# Side-chain swaps in a minibinder against NfuA

The target is the Fe/S biogenesis protein NfuA from Teredinibacter turnerae.

Target sequence: MLNVTITDSAQTYLRELLEKQACEGIGIRMFVSNPGTPQAETCIAYCRPGEAEEADHVMELSGFNAYFEDRSVPFLDEAKVDYAPDKMGGQLTIRAPNSKMPKISDDSPIEDKINYVLYNEVNPGLASHGGNVSLERLTDDGMAILRFGGGCQGCSAVDMTLKQGVEKTLMERIPELAGVRDVTDHSDKSNAYY

Starting binder: QSPAQRILELLRAGDRRGLVALLREVYARQRDKDGNYVLRQMEREGGRPERVVFRLVQMEPGTFMLSVRREFSDEQRFYIFDTDQ

Folding the sequences together gives this model.
Amino acid sequence: MLNVTITDSAQTYLRELLEKQACEGIGIRMFVSNPGTPQAETCIAYCRPGEAEEADHVMELSGFNAYFEDRSVPFLDEAKVDYAPDKMGGQLTIRAPNSKMPKISDDSPIEDKINYVLYNEVNPGLASHGGNVSLERLTDDGMAILRFGGGCQGCSAVDMTLKQGVEKTLMERIPELAGVRDVTDHSDKSNAYY
Amino acid sequence: QSPAQRILELLRAGDRRGLVALLREVYARQRDKDGNYVLRQMEREGGRPERVVFRLVQMEPGTFMLSVRREFSDEQRFYIFDTDQ
Repeated sequence: MLNVTITDSAQTYLRELLEKQACEGIGIRMFVSNPGTPQAETCIAYCRPGEAEEADHVMELSGFNAYFEDRSVPFLDEAKVDYAPDKMGGQLTIRAPNSKMPKISDDSPIEDKINYVLYNEVNPGLASHGGNVSLERLTDDGMAILRFGGGCQGCSAVDMTLKQGVEKTLMERIPELAGVRDVTDHSDKSNAYY
Repeated sequence: QSPAQRILELLRAGDRRGLVALLREVYARQRDKDGNYVLRQMEREGGRPERVVFRLVQMEPGTFMLSVRREFSDEQRFYIFDTDQ
């Protein structure tokens, strides 16, 4: 369930920081604010004796404990906490690849599978071209209706190649998907001017 | 010059004392209802714009934490400062 790596350098840095607090039993607490959204942030705070919540997950580290908010655990899957020196004396880093979109399973609803693929495989590539895509709706017969935004709304040859690539990726990753349609091609074009 | 741009410049220069002074000033004037001070800045890296979000939190009296997150990154950086520095 809890799958967070805290490197040796990060443990050393955190232990030294906690020792400066002159508080026996002090540790850290990690949680994700706005989990499962593009605005998700991984947060870290001191955790004094008595401040941990009953449902917190506990990781025993070298010289202190780390506590993890229970509901944040899925969004912290594969997270890594590291420490590196820099011009400011050092920085702690947290990489949390699933904080904005949790992992899915074969049993997940098809809509969740679509959103996962769009977030992890499609939108990073579109962002380099100033574009994005979202799922407008899923039809009863399994057709994904997509809404393209930003620089991907047009009909240029580059835009059409990008849209075809999105369709191909979704169809390859989600075998149960019946097809993919661009909602802007089916929207009332007289009312949708970009 | 925006406070977010000043933070970036102080981080790049390694000016810890300057950064602590700036963070004390902005935190004293602007906080949300949760005690956080959040700044957002559009920045160009390699010719494309990307939102950078700064969050300043007082971890306890005498200690601030500045977190830095980029819009398209799954990595956050954290700097922790004593206010006596």

Nothing here is measured: every structure and every effect on binding is a computed prediction.

## Candidate 1

Is complex formation favoured or disfavoured by swapping binder D to T at position 74, E to Y at 75 and Q to S at 76? D74 salt-bridges target R95, E75 touches target T93, and Q76 meets target E41 and T42.

Prediction: Neither; the start remains the running best. The salt bridge goes, but backbone hydrogen bonds to target A96 and I94 survive, and Y75 reaches target R95, perhaps compensating.

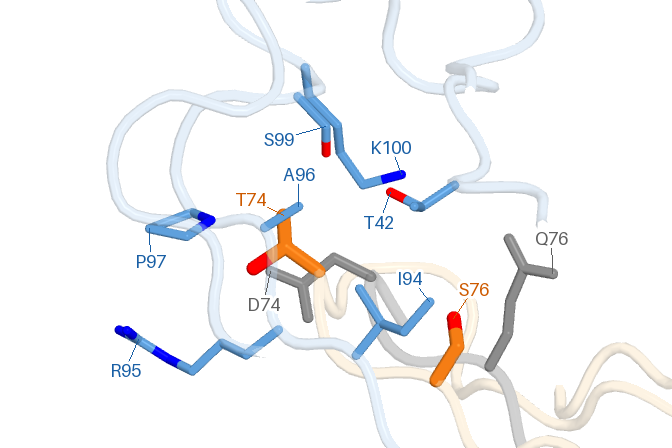
D to T at position 74 and Q to S at 76 near target I94 and R95, with old side chains gray, new ones orange and target residues blue. Each close-up shows one of several predicted models, with close polar atoms joined by dashes; a bond that most other predictions lack is treated as absent in the text.

## Candidate 2

How is the thermodynamic favourability of binding affected by E to R at position 45, L to I at 56 and Y to W at 79? Only Y79 engages the target, hydrogen-bonding to D86 and Q91 and touching M88.

Prediction: It goes up slightly, making this the running best. W79 loses the bond to target Q91 but keeps the other contacts. Its larger ring may pack better, though no swap is isolated.

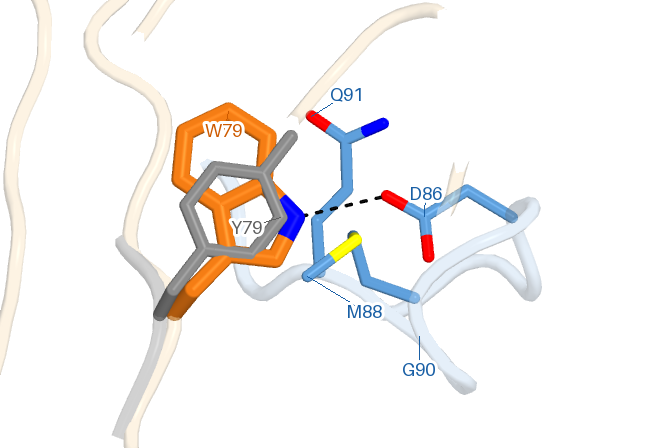
Y to W at position 79, beside target D86, M88 and Q91.

## Candidate 3

Claim: with L to V at position 11, M to V at 59 and E to F at 60, binding roughly matches the running best. True or false? The old residues touch target M88, A45/Y46 and Y46/R48, respectively.

Prediction: True. The valines still reach target M88 and Y46. F60 rests against target Q21, Y46 and R48, possibly offsetting the lost salt bridge to that arginine.

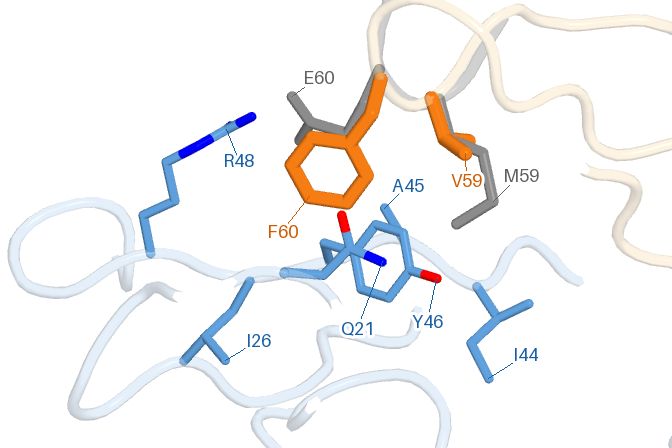
E to F at position 60 and M to V at 59, near target Y46 and R48.

## Candidate 4

Is complex formation favoured or disfavoured by Y to V at position 37, E to A at 60 and D to P at 82? Y37 has no lasting contact, E60 meets target Y46 and R48, and D82 grazes target K20.

Prediction: Favoured; this becomes the running best. A60 retains target Y46, while P82 settles against target L17 and K20. Proline's nonpolar ring may suit that helix surface, although the three swaps share the result.

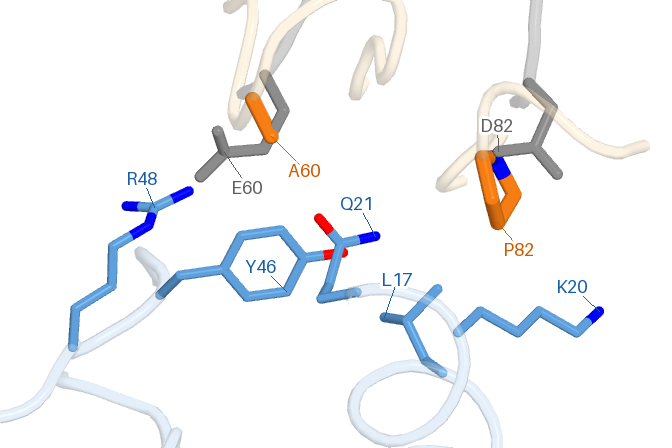
E to A at position 60 and D to P at 82, near target Y46, L17 and K20.

## Candidate 5

How does binding favourability respond to G to Q at position 14, R to W at 69 and F to Q at 81? G14 skims target K87 and M88, R69 salt-bridges target E41, and F81 touches target M88.

Prediction: It is essentially unaffected. Q81 disengages, but Q14 leans on target K87 and M88, and W69 covers target Q39, E41 and K100. Gains and losses may cancel.

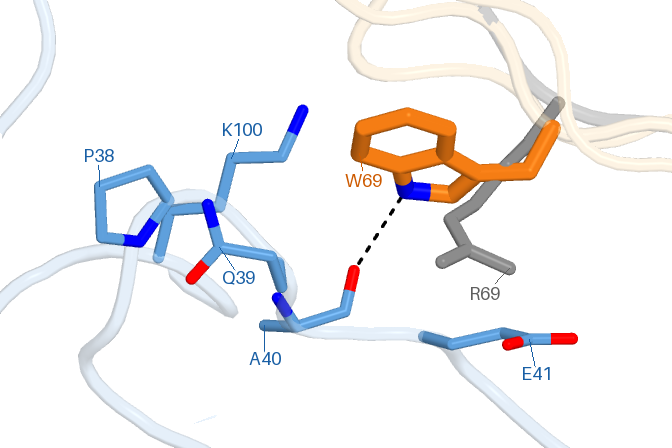
R to W at position 69 near target Q39 and E41, with the old binder overlaid on the new pose.

## Candidate 6

Claim: G to E at position 14, K to P at 33 and T to E at 63 leave binding about equal. True or false? G14 brushes target K87 and M88, T63 brushes target Q21 and Y46, and K33 lacks a steady partner.

Prediction: True. E63 hydrogen-bonds to target Q21 and Y46. However, E14 approaches negatively charged target D86, and binder L11 and L19 leave target M88, which may erase any benefit.

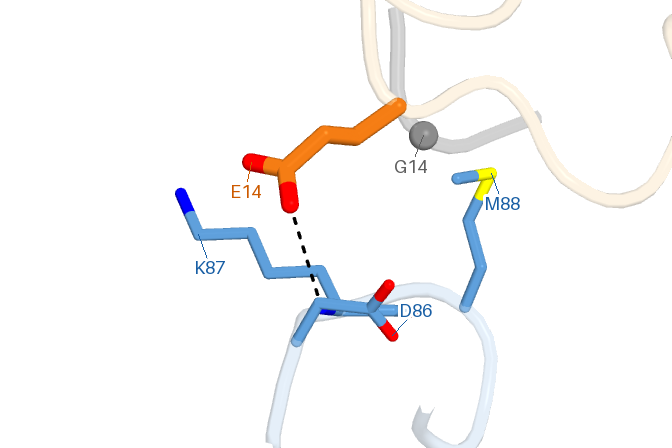
G to E at position 14, beside target D86 and K87.

## Candidate 7

Is complex formation favoured or disfavoured by E to H at position 75, R to Y at 77 and F to V at 78? These strand residues face target T93/R95, Q91 and L92/I94, respectively.

Prediction: Neither. H75 forfeits a salt bridge and V78 packs less extensively, while Y77 adds target T93. The surviving backbone bond to target L92 may explain the tolerance.

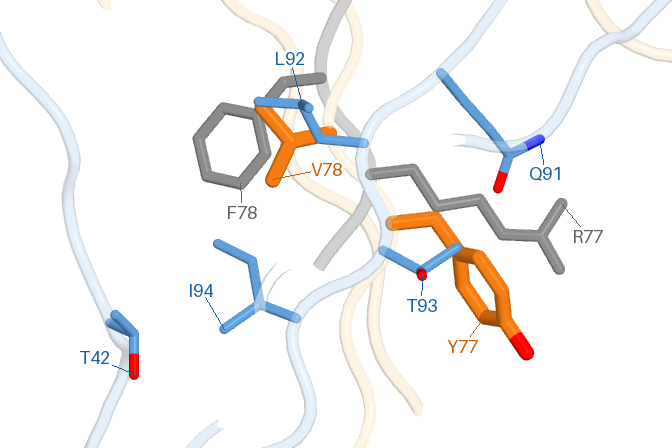
F to V at position 78 and R to Y at 77, along target Q91 to I94.

## Candidate 8

How is binding favourability affected by R to Q at position 12, D to Y at 74 and I to Y at 80? R12 makes a backbone bond with target K87, D74 salt-bridges target R95, and I80 touches target L17.

Prediction: It hardly changes. Q12 preserves the backbone bond. Y80 spreads across target Y13, L17 and L92, plausibly making up for the missing salt bridge.

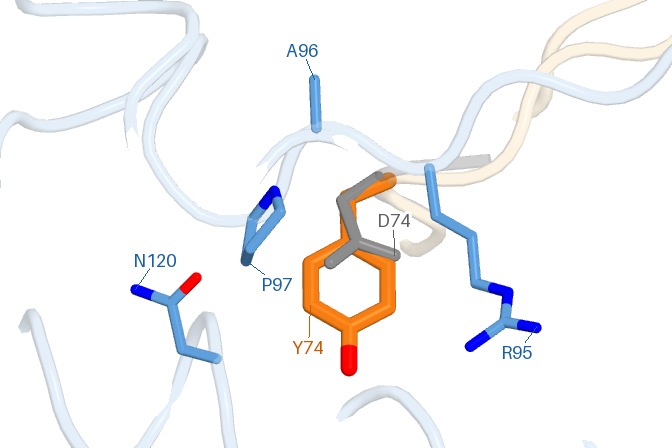
D to Y at position 74 near target R95 and P97, with the old binder overlaid on the new pose.

## Candidate 9

Claim: a variant with R to K at position 24, R to E at 51 and E to Q at 71 binds like the running best. True or false? Only E71 reaches the target, grazing its K100.

Prediction: True, about equally. Q71 is just as peripheral and the others stay uninvolved, probably why the charge changes matter little.

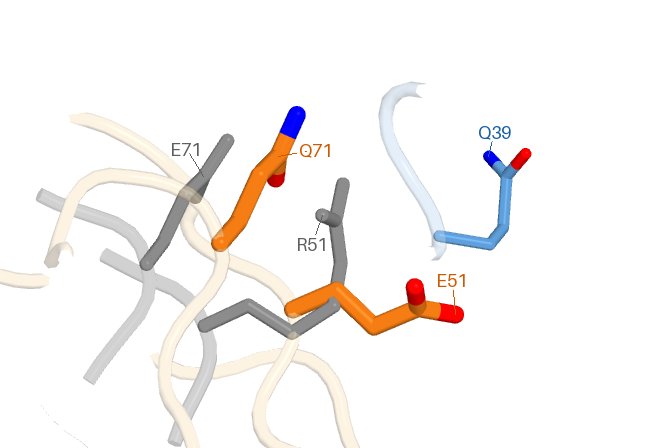
E to Q at position 71 and R to E at 51, with target Q39.

## Candidate 10

Is complex formation favoured or disfavoured by T to M at position 63, Q to K at 76 and W to R at 79? T63 skims target Q21 and Y46, Q76 lies against target E41 and T42, and W79 engages target D86, M88 and Q91.

Prediction: Disfavoured, so the running best stands. M63 makes no lasting contact, while K76 and R79 gain salt bridges to target E41 and D86. These may not repay the cost of stripping water from charges, or the packing lost elsewhere at target M88, A45 and Y46.

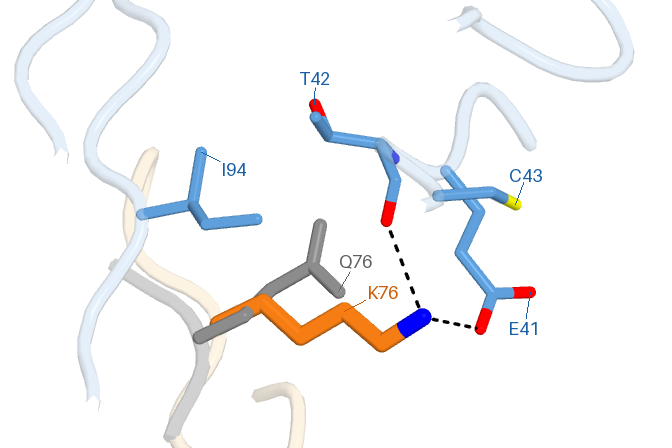
Q to K at position 76, beside target E41 and T42.

## Candidate 11

What happens to binding favourability with A to N at position 13, G to E at 14 and F to L at 54? A13 and G14 lightly touch target K87; F54 has no stable contact.

Prediction: It stays about level. N13 and L54 do not engage. E14 bonds to the backbone of target K87, perhaps balanced by repulsion from target D86.

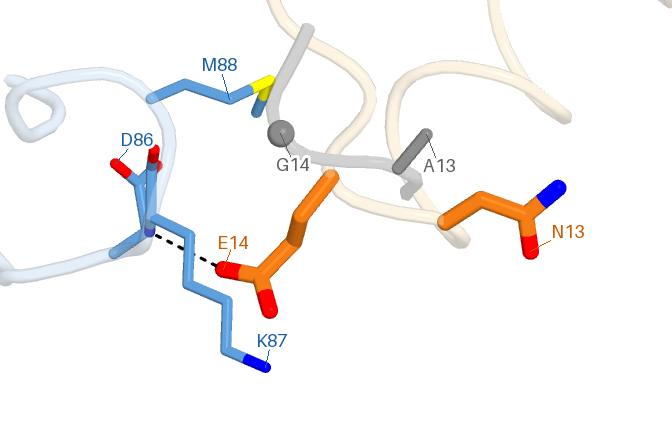
G to E at position 14 and A to N at 13, near target D86 and K87.

## Candidate 12

Claim: R to Q at position 12, M to W at 59 and S to H at 67 leave binding much the same. True or false? R12 bonds with target K87, M59 touches target A45 and Y46, and S67 grazes target E41.

Prediction: True. W59 adds target L18 and a bond to target I44's backbone, and H67 presses against target E41. Contacts lost at target M88, K100 and K20 may counter these gains.

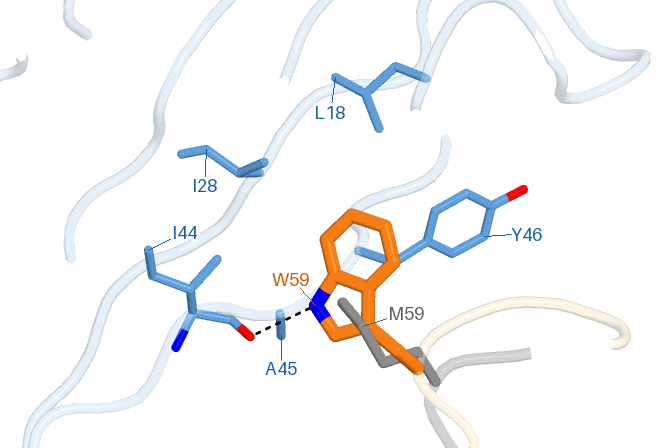
M to W at position 59, among target L18, I44 and Y46.

## Candidate 13

Is complex formation favoured or disfavoured by G to E at position 14, R to K at 16 and W to Y at 79? G14 skims target K87, while R16 and W79 hydrogen-bond to target M88 and D86, respectively.

Prediction: Neither. Both bonds vanish, but K16 and Y79 rest on target M88, and E14 salt-bridges target K87, possibly an even trade.

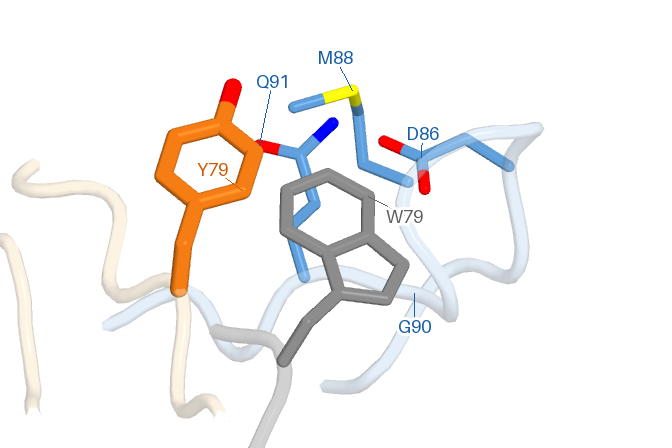
W to Y at position 79, beside target D86, M88 and Q91.

## Candidate 14

How is binding favourability affected by K to P at position 33, F to L at 54 and T to E at 63? Only T63 meets the target, faintly, at Q21 and Y46.

Prediction: It rises slightly, giving a new running best. E63 hydrogen-bonds to both residues, a plausible reward for its longer reach. P33 and L54 lack steady contacts but could contribute indirectly.

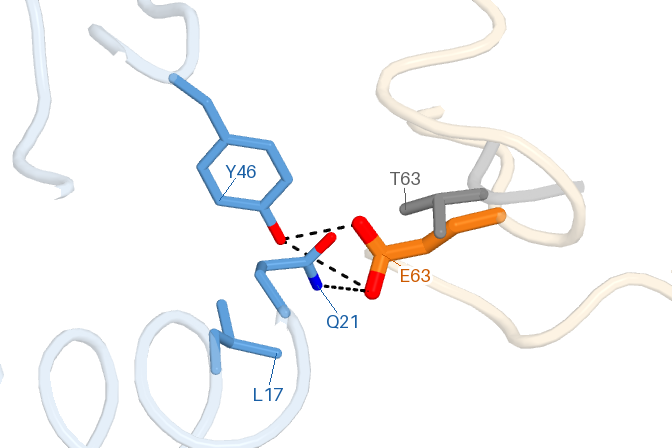
T to E at position 63, beside target Q21 and Y46.

## Candidate 15

Claim: with D to N at position 34, F to Y at 78 and D to N at 84, binding roughly equals the running best. True or false? F78 nestles against target I44, L92 and I94; neither aspartate engages.

Prediction: True. Y78 keeps that packing and bonds to target T42's backbone, but binder Q76 and F81 lose packing, perhaps cancelling the gain.

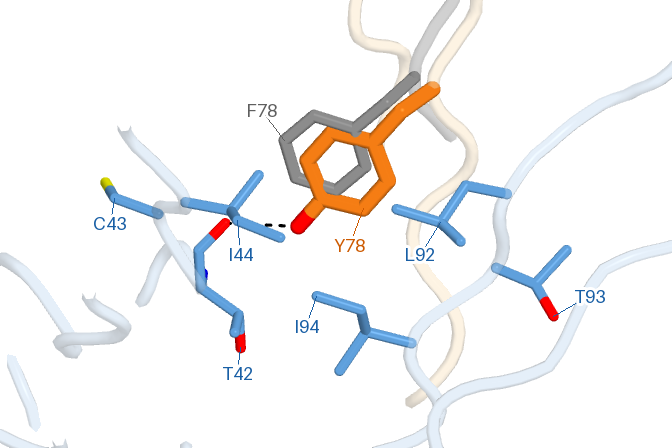
F to Y at position 78, among target T42, I44, L92 and I94.

## Candidate 16

Is complex formation favoured or disfavoured by G to E at position 14, R to K at 24 and N to Q at 36? Only G14 approaches the target, at K87 and M88.

Prediction: Neither. E14 contacts both more closely, but the like charge of target D86 may again limit the benefit.

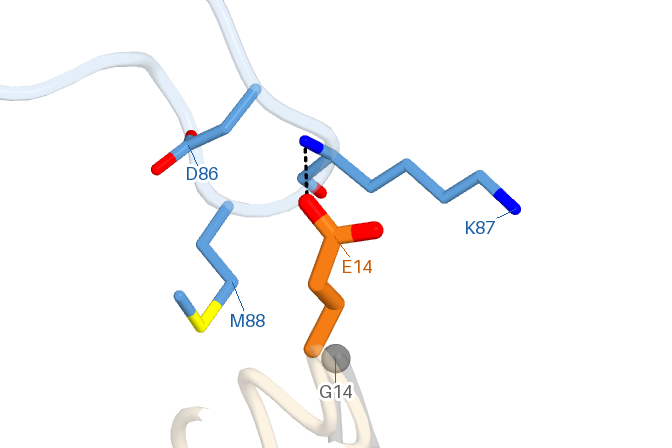
G to E at position 14, near target D86, K87 and M88.

## Candidate 17

How does binding favourability respond to L to I at position 11, R to W at 69 and D to Y at 74? The old residues touch target M88, Q39/E41 and R95/A96/P97, respectively.

Prediction: It is about unchanged. I11 retains target M88, W69 adds target K100, and Y74 lies on target A96 and P97. Aromatic packing seems to stand in for lost polar contacts.

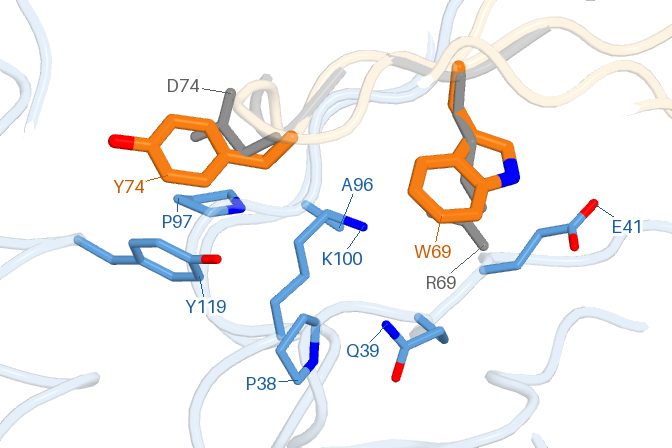
D to Y at position 74 and R to W at 69 near target P97 and E41, with the old binder overlaid on the new pose.

## What does this target want from a binder?

The overall best is candidate 14, which also carries the swaps of candidates 2 and 4. It is predicted to bind far better than the start, with a confidently modelled interface.

Final binder: QSPAQRILELLRAGDRRGLVALLREVYARQRDPDGNVVLRQMERRGGRPERVVLRIVQMAPGEFMLSVRREFSDEQRFWIFPTDQ

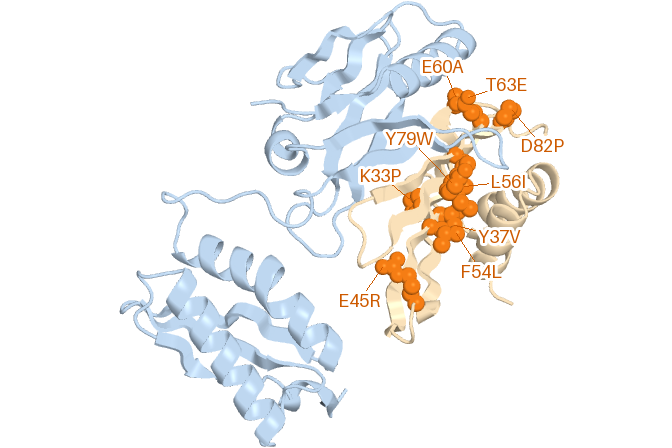
The final complex, with the target pale blue, the binder pale orange and side chains that differ from the start as orange spheres.

The predictions favour backbone pairing of binder positions 74, 76 and 78 with target A96, I94 and L92, which survives varied side chains. Nonpolar packing surrounds it: binder F78 on target I44, L92 and I94, binder I80 on target L17, and binder L11, L19, W79 and F81 around target M88.

They also favour designs with an aromatic residue at binder position 79, a small one at 60, proline at 82 and a hydrogen-bonding glutamate at 63, though each is tested only alongside other swaps.

The combination to avoid is binder M63, K76 and R79, despite its salt bridges. Candidates with glutamate at 14, or bulky rings at 59, 69 or 74, bring no predicted gain.